Substitutions in a minibinder against a carboxymuconolactone decarboxylase family protein

Target sequence: MTNAIKGVTAMPRIQGKPNVPGSAFRQIIALRPEIAKPWNALDEAMRFTGVLDAGLKEEVRRMVARHSGCLFCASLGAPQDSYDDPRWAAAVAFGKAVATDPTAVSEDDWQALQAHFSDEEIVELTAWIAFMFASEMIGAVMKLEPATPELKTMYTNWIRNGIEKAARAAS

Starting binder sequence: YNFNPEEQAYVDELARAVKAGDLDAFEAAVVAKGDNPLTYLAFFELYETLSQDDADTLSDFVKFVFL

Predicted complex (target, then binder):
């Protein structure tokens, strides 16, 4: 992806904190370290702990990102076209519905969710979707560019390792 | 991927910090290298070569410094 074309530049609206390594999101939120620290701690806790499968939460993240307008967030991985596990299918469909319009989640979508998840799991899933969308609103507002291939590879390795670690801890 | 000696020294420095559980040393090395694609190549190499316990530590460090 080229960013230097006049009138169609994809440069982020804010440069972020100089000399902070990592993604443009990381650099931007570092301008407010009192926010960044608890934001990052909550992100890790939601991804890799709790009652929901971490892999399921990553698939939900991917679907929500696709509907968020954050090109960077969406570039970190696409959701699957379909899911053999009906719990995963229901969770990802719910993520799509909430990301589209949380006030228009249909009764059918809600009942499908209740057929597969406990109240505790639904609360965690809903909180995860809301938190991902908050991050993605920042990314969309700031016009973050799609991840470079190198950063996408880093994310792919990092998320795979995190999901595997979470699975080991549950076994 | 083949690293020249300077690049390999950087990869080894990051590996030592990870193996020691030393986030400060890890972050300092990354900051000193600056915005450099070599750091991402180093991470890829380390995920391929570290023990699983050290890869778990690397992931914690990557989150705190990059994500």
């Amino acid at each position: 992806m080229t960013n230097a074309i006049k009138g169609v530049t994809a440069m982020p609206r804010i440069q972020g904190k100089p000399n902070v390594p990592g993604s443009a999101f990381r650099q931007i939120i570092a301008l407010r370290p009192e926010i960044a620290k608890p934001w990052n701690a909550l992100d890790e806790a939601m991804r890799f702990t709790g009652v929901l499968d971490a892999g399921l939460k990553e698939e939900v993240r991917r679907m929500v990102a696709r509907h968020s307008g954050c090109l960077f967030c969406a570039s970190l991985g696409a959701p699957q076209d379909s899911y053999d596990d009906p719990r995963w299918a229901a969770a990802v469909a719910f993520g799509k519905a909430v990301a589209t319009d949380p006030t228009a989640v249909s009764e059918d979508d809600w009942q499908a969710l209740q057929a597969h998840f406990s109240d505790e799991e639904i609360v965690e899933l809903t909180a995860w979707i809301a938190f991902m969308f908050a991050s993605e609103m920042i990314g969309a507002v700031m016009k973050l560019e799609p991840a470079t291939p190198e950063l996408k590879t880093m994310y792919t390795n990092w998320i795979r390792n995190g999901i595997e670690k979470a699975a080991r801890a549950a076994s | 991927y083949n690293f020249n000696p300077e690049e390999q020294a950087y990869v080894d420095e990051l590996a030592r910090a990870v193996k020691a559980g030393d986030l400060d040393a890890f972050e300092a090395a990354v900051v000193a290298k600056g915005d450099n694609p070599l750091t991402y190549l180093a991470f890829f190499e380390l995920y391929e070569t570290l023990s699983q316990d050290d890869a778990d530590t690397l992931s914690d460090f990557v989150k705190f410094v990059f994500l």

The target is a carboxymuconolactone decarboxylase family protein from Pseudomonadota, and the binder is a helical protein of 67 residues. The site includes a helical stretch of the target from Glu150 to Arg168, which presents nonpolar Met154 and Trp158, polar Asn157 and Asn161, and positively charged Lys165 and Arg168. The binder's third and fourth helices lie against it. The binder also reaches the target's Pro21 to Ser23 loop, Arg26 and Asp43. All structures and binding effects here are inferred by computation, not observed in experiments.

Each variant is made from, and compared with, the working design, meaning the best design so far.

Carrying Y40I/Q52S/D56Y, the binder is predicted to bind far more weakly than the working design. Beforehand, binder Tyr40 rests on target Glu150, Leu151 and Met154. Binder Gln52 and Asp56 hydrogen bond to target Asn161, and Asp56 forms a salt bridge with target Arg168. The variant cannot be placed reliably on the target, so its contacts are unknown, and no single substitution can be blamed.

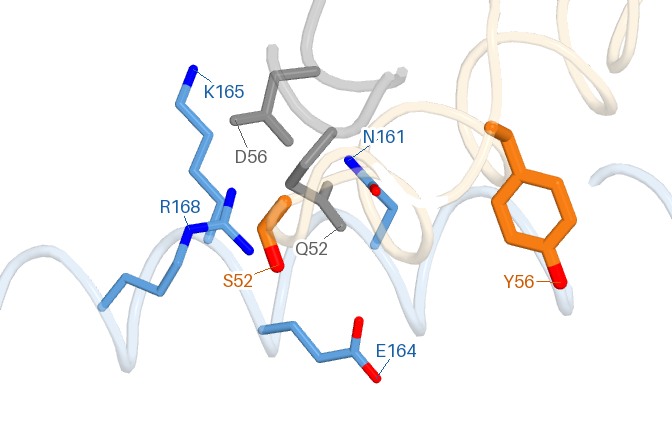
D56Y and Q52S are overlaid on the earlier design's pose near target Asn161, Lys165 and Arg168, with old side chains gray, new ones orange and target residues blue. Throughout, dashed lines are the polar contacts of just the one model drawn; a bond that most other predictions lack is treated as absent in the text.

For F66Q, the prediction is greatly weakened binding. Binder Phe66 lies against target Pro21, Gly22 and Met154, while its backbone hydrogen bonds to that of target Ser23. No dependable structure of the new complex emerges, but a polar amide is probably a poor replacement for a ring on this largely nonpolar surface.

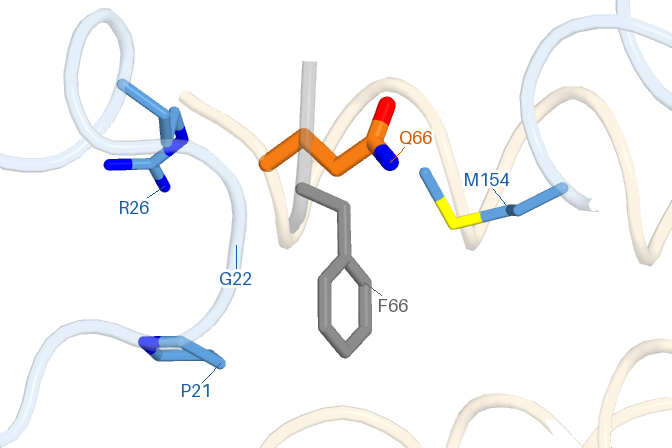
F66Q is overlaid on the earlier design's pose beside target Pro21, Gly22, Arg26 and Met154.

Against the target, the A55P variant is computed to perform far worse than the working design. Binder Ala55 only grazes target Asn161, and the variant's placement is uncertain, so contacts explain little. Proline lacks the backbone hydrogen needed for helical hydrogen bonding and may distort the fourth helix.

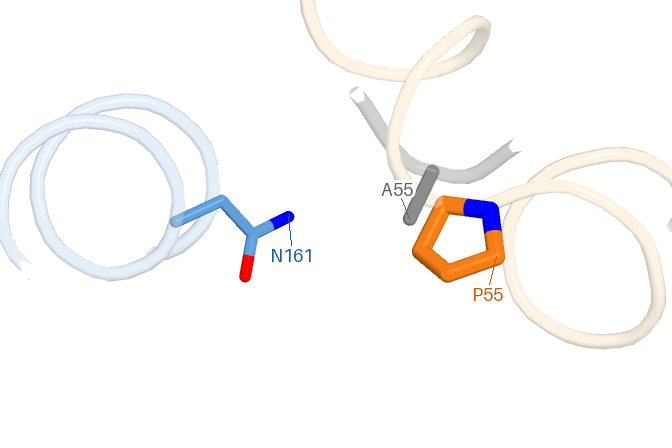
A55P is shown beside target Asn161.

With S59I, the binder is expected to be severely impaired. Binder Ser59 makes a backbone hydrogen bond with target Trp158 and also hydrogen bonds to target Asn161. Isoleucine has no hydroxyl and adds branched bulk, which plausibly crowds this close approach, although there is no trustworthy model of the complex to confirm it.

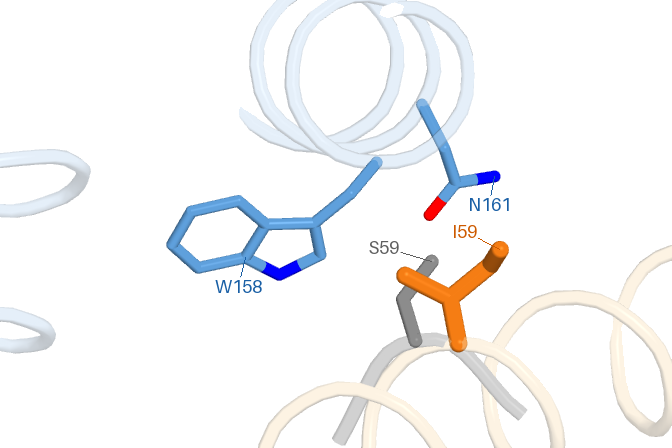
S59I is shown with target Trp158 and Asn161.

The call for A55T/D56E/K63M is much weaker predicted binding. Binder Lys63 lies on target Trp158 and pairs with target Asp43, a salt bridge that methionine cannot make. At binder position 56, glutamate keeps the charge but lengthens its reach, while threonine at 55 puts a branched side chain into a helix. Any of these could matter, and the bound arrangement is unresolved.

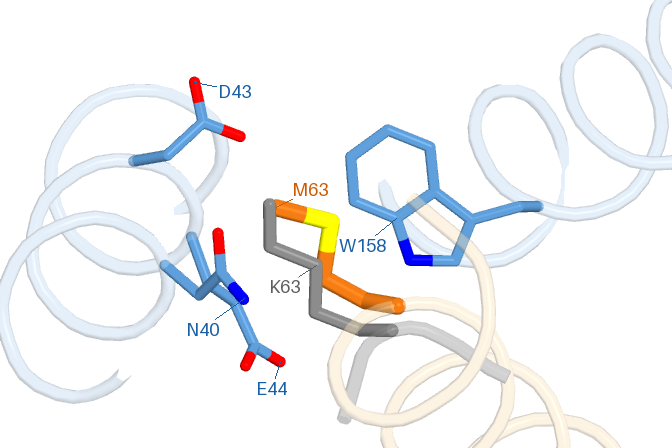
K63M is shown with target Asn40, Asp43, Glu44 and Trp158.

The V65D variant is predicted to perform worse than the working design. Binder Val65 touches target Pro21, and its backbone hydrogen bonds to target Arg26. Where the aspartate would sit is unclear. A likely cost is that a charged group must shed water beside the proline ring, and the nearby arginine apparently does not compensate.

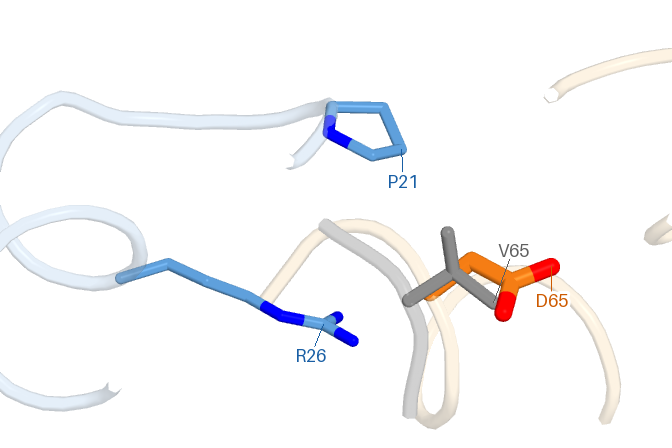
V65D is shown with target Pro21 and Arg26.

Carrying F66N, the binder is greatly impaired in modelled binding and has no well-defined position on the target. Asparagine, like glutamine, offers an amide where the phenylalanine ring meets target Pro21 and Met154. Similar results at both chain lengths suggest that the missing nonpolar surface is the problem.

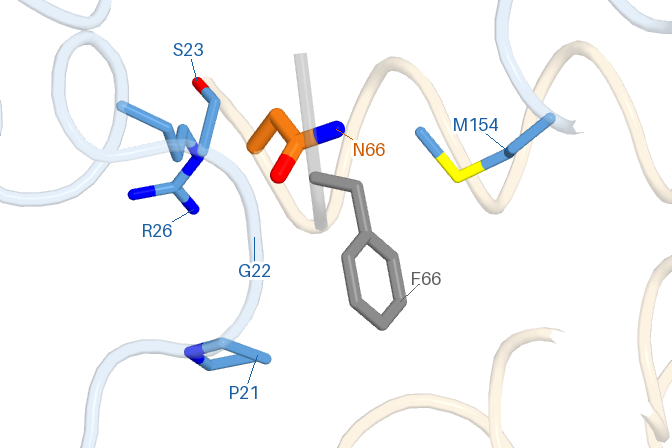
F66N is overlaid on the earlier design's pose near target Pro21, Gly22, Ser23 and Met154.

For F44N, the prediction is greatly improved binding, and this variant becomes the working design. Binder Phe44 contacts only target Thr153. Asn44 keeps that contact, rests against target Met154, and hydrogen bonds to the Met154 backbone and to target Asn157. The amide seems to satisfy polar groups that a ring cannot. Elsewhere, binder Leu41 meets target Glu150, binder Tyr47 meets target Trp158, and binder Asp60 exchanges its proximity to the like-charged target Glu44 for a salt bridge with target Lys165.

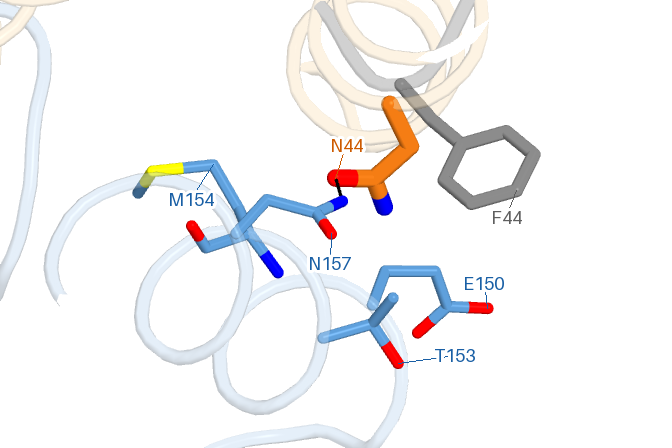
F44N is shown with target Glu150, Thr153, Met154 and Asn157.

The V65A variant is computed to perform on par with the working design and is not kept. Binder Val65 makes a backbone hydrogen bond to target Arg26, whereas Ala65 hardly reaches it, and binder Phe64 loses its own bond to that arginine. These bonds appear dispensable here, so the earlier aspartate penalty may reflect added charge more than lost valine.

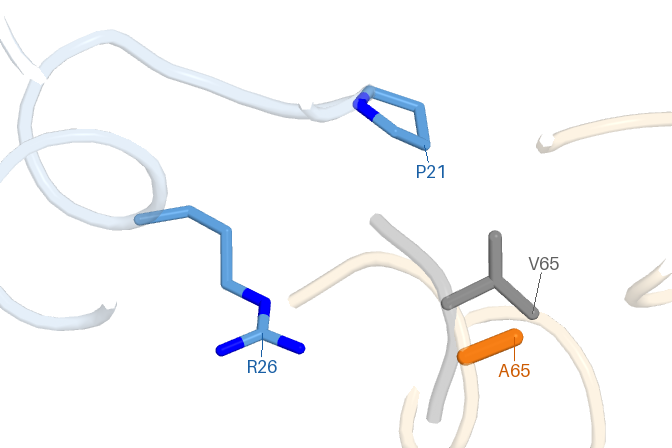
V65A is shown with target Pro21 and Arg26.

With F43I/Y47Q/S59Y, the binder is expected to bind far more weakly. Binder Ile43 still touches target Met154, but Gln47 keeps only target Asn157, giving up the tyrosine's contacts with target Trp158 and Asn161. Binder Tyr59 retains the backbone bond to Trp158 and spreads over target Phe48, Trp158, Gly162 and Lys165, but loses the serine's bond to Asn161. Binder Gln52 and Asp56 also lose their bonds to Asn161, as does binder Asn44 to Asn157. New salt bridges, from binder Glu48 to target Arg160 and binder Lys63 to target Glu44, seem unable to offset this disrupted network. Each substitution's share is unknown.

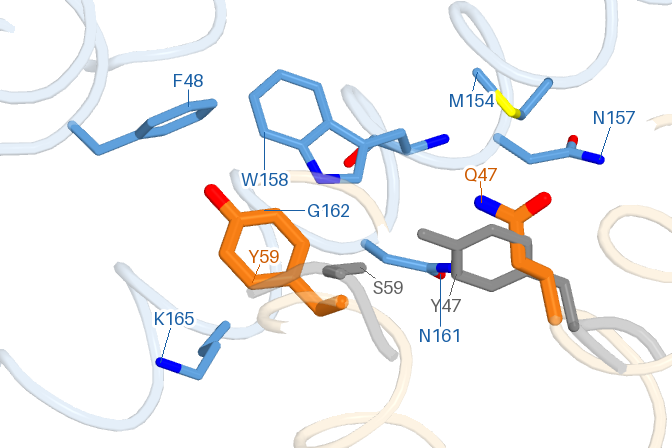
S59Y and Y47Q are shown with target Phe48, Asn157, Trp158, Asn161 and Lys165.

The call for D56Q is sharply weakened predicted binding. Binder Gln56 still lies against target Lys165, but the salt bridge to target Arg168 becomes a hydrogen bond, and neither it nor binder Gln52 now bonds to target Asn161. Binder Asp53 picks up a salt bridge with Arg168 without rescuing the result. A short, charged side chain at 56 probably suits Asn161 and Arg168 together.

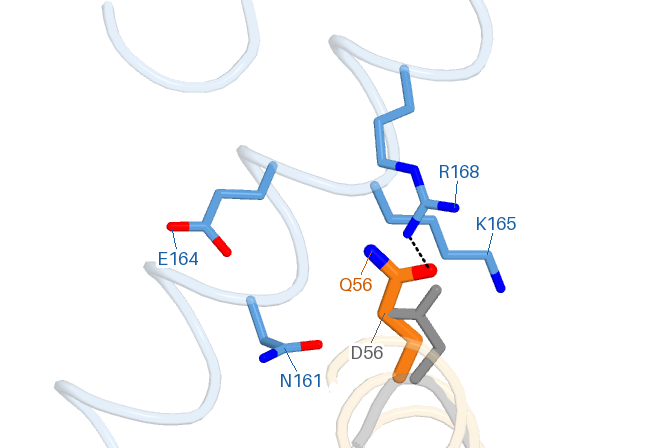
D56Q is shown with target Asn161, Glu164, Lys165 and Arg168.

Against the target, the N44M variant is predicted to perform far worse than the working design. Binder Met44 touches only target Thr153, losing the asparagine's hydrogen bonds to target Met154 and Asn157, and binder Asp60 again sits near target Glu44. This mirrors the phenylalanine arrangement and supports the inference that binder position 44 needs hydrogen bonding.

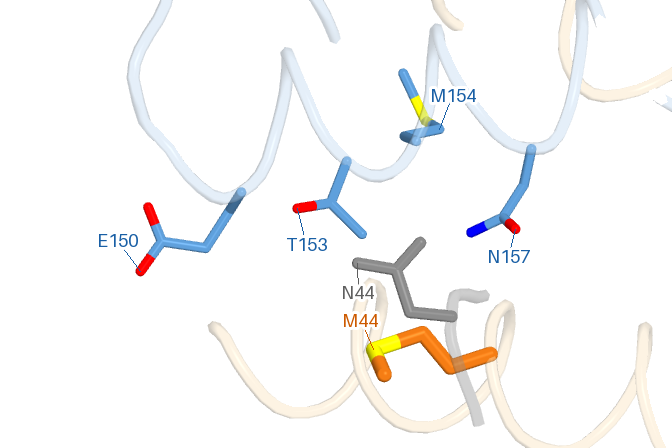
N44M is shown with target Glu150, Thr153, Met154 and Asn157.

Carrying F43V, the binder is improved in modelled binding and becomes the working design. Both side chains touch target Met154. The backbone bond between binder Phe66 and target Ser23, seen in the starting design, reappears, while binder Asp60 loses its salt bridge with target Lys165. The smaller residue may let the surfaces settle together, but the contacts do not clearly explain the gain.

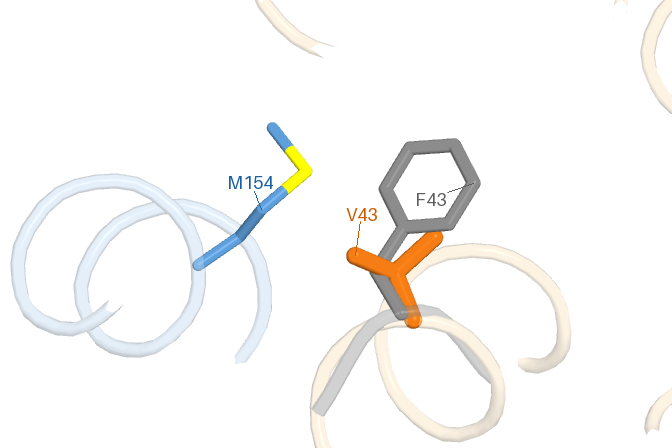
F43V is shown beside target Met154.

For P37K/Q52E/F66L, the prediction is improved binding, and all three substitutions pass into the working design. Binder Pro37 has no consistent contact, whereas Lys37 lies against target Glu150. Binder Glu52 trades the glutamine's hydrogen bond to target Asn161 for a salt bridge with target Arg168. Binder Leu66 stays on target Pro21 and Met154 but releases target Gly22 and Ser23. Binder Asn36 and Tyr40 now engage Gly22, and binder Val65 leaves Pro21. The credit cannot be divided, though the result fits a nonpolar preference at 66.

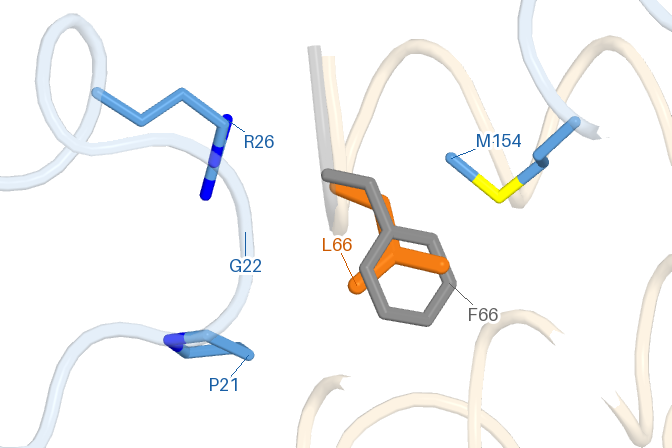
F66L is shown with target Pro21, Gly22, Arg26 and Met154.

The N36K variant is computed to perform about as well as the working design and is not adopted. Binder Lys36 keeps the asparagine's hydrogen bond to the backbone of target Gly22, loses the packing there, and adds a bond to target Gln27. Binder Val65 regains target Pro21. These gains and losses may simply cancel.

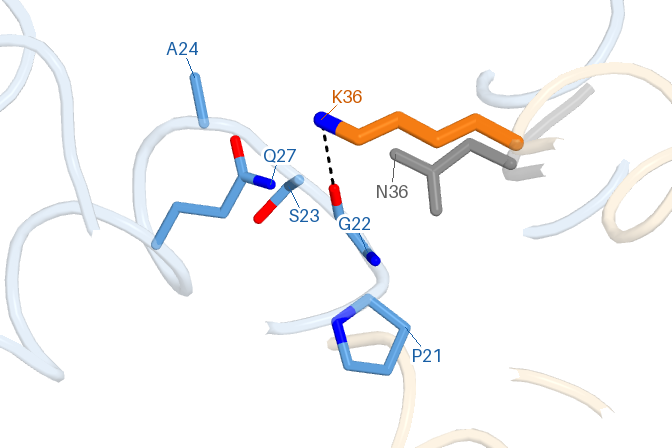
N36K is shown with target Pro21, Gly22, Ser23 and Gln27.

With L67F, the binder is essentially unchanged in predicted binding, so leucine stays. Binder Leu67 covers target Met154 and Trp158, and Phe67 additionally reaches target Leu151 and Tyr155, while binder Tyr40 loses its packing against target Gly22. Wider contact brings no clear benefit, perhaps because a residue at the chain's end is mobile.

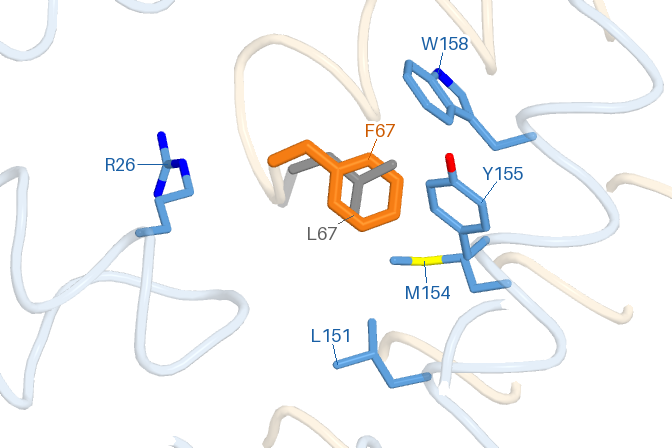
L67F is shown with target Leu151, Met154, Tyr155 and Trp158.

The call for Y40M is about the same predicted binding, and tyrosine is retained. Binder Met40 covers target Gly22, Glu150, Leu151 and Met154 as Tyr40 does, but lacks its hydrogen bond to the Gly22 backbone. Filling this space appears to matter more than making that bond.

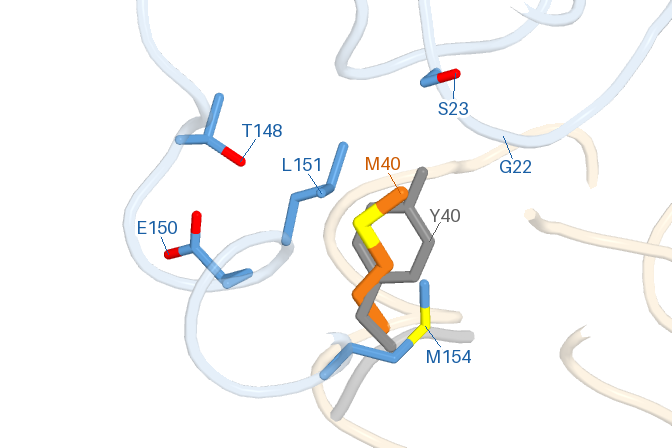
Y40M is shown with target Gly22, Glu150, Leu151 and Met154.

The best design overall carries P37K/F43V/F44N/Q52E/F66L. It is predicted to bind far better than the starting design, and its interface is modelled with confidence.

Final binder sequence: YNFNPEEQAYVDELARAVKAGDLDAFEAAVVAKGDNKLTYLAVNELYETLSEDDADTLSDFVKFVLL

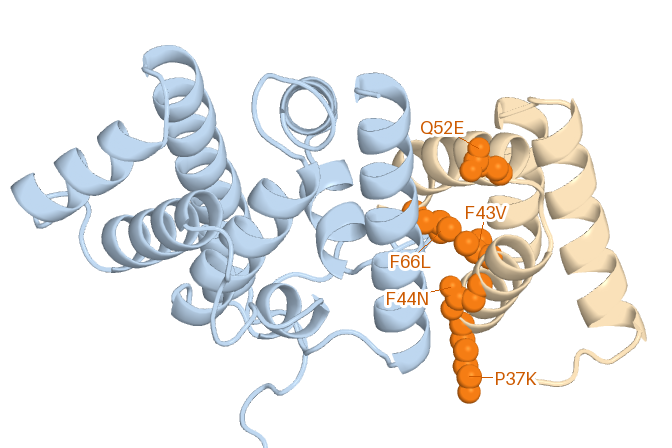
The whole final complex is shown with the target pale blue, the binder pale orange and the side chains that differ from the start as orange spheres.

The predictions favor a binder that combines nonpolar cover around target Pro21, Met154 and Trp158 with well-placed polar groups along the target helix. On the nonpolar side, binder position 66 suits leucine or phenylalanine, 43 does better with valine than phenylalanine, and 40 accepts tyrosine or methionine. Binder Tyr47, Val62 and either leucine or phenylalanine at 67 complete the cover.

On the polar side, the clearest preferences are binder Asn44 facing target Asn157 and the Met154 backbone, a small Ser59 facing target Trp158 and Asn161, and Asp56 linking target Asn161 and Arg168. Binder Lys37, Glu52 and Lys63 each face an opposite charge, though none is tested alone. The predictions argue against amides at binder position 66, aspartate at 65, proline at 55, bulk at 59, loss of the charge at 56 and large nonpolar side chains at 44. They favor preserving the hydrogen bonds from binder positions 44, 56 and 59 over adding contacts at the edges of the site.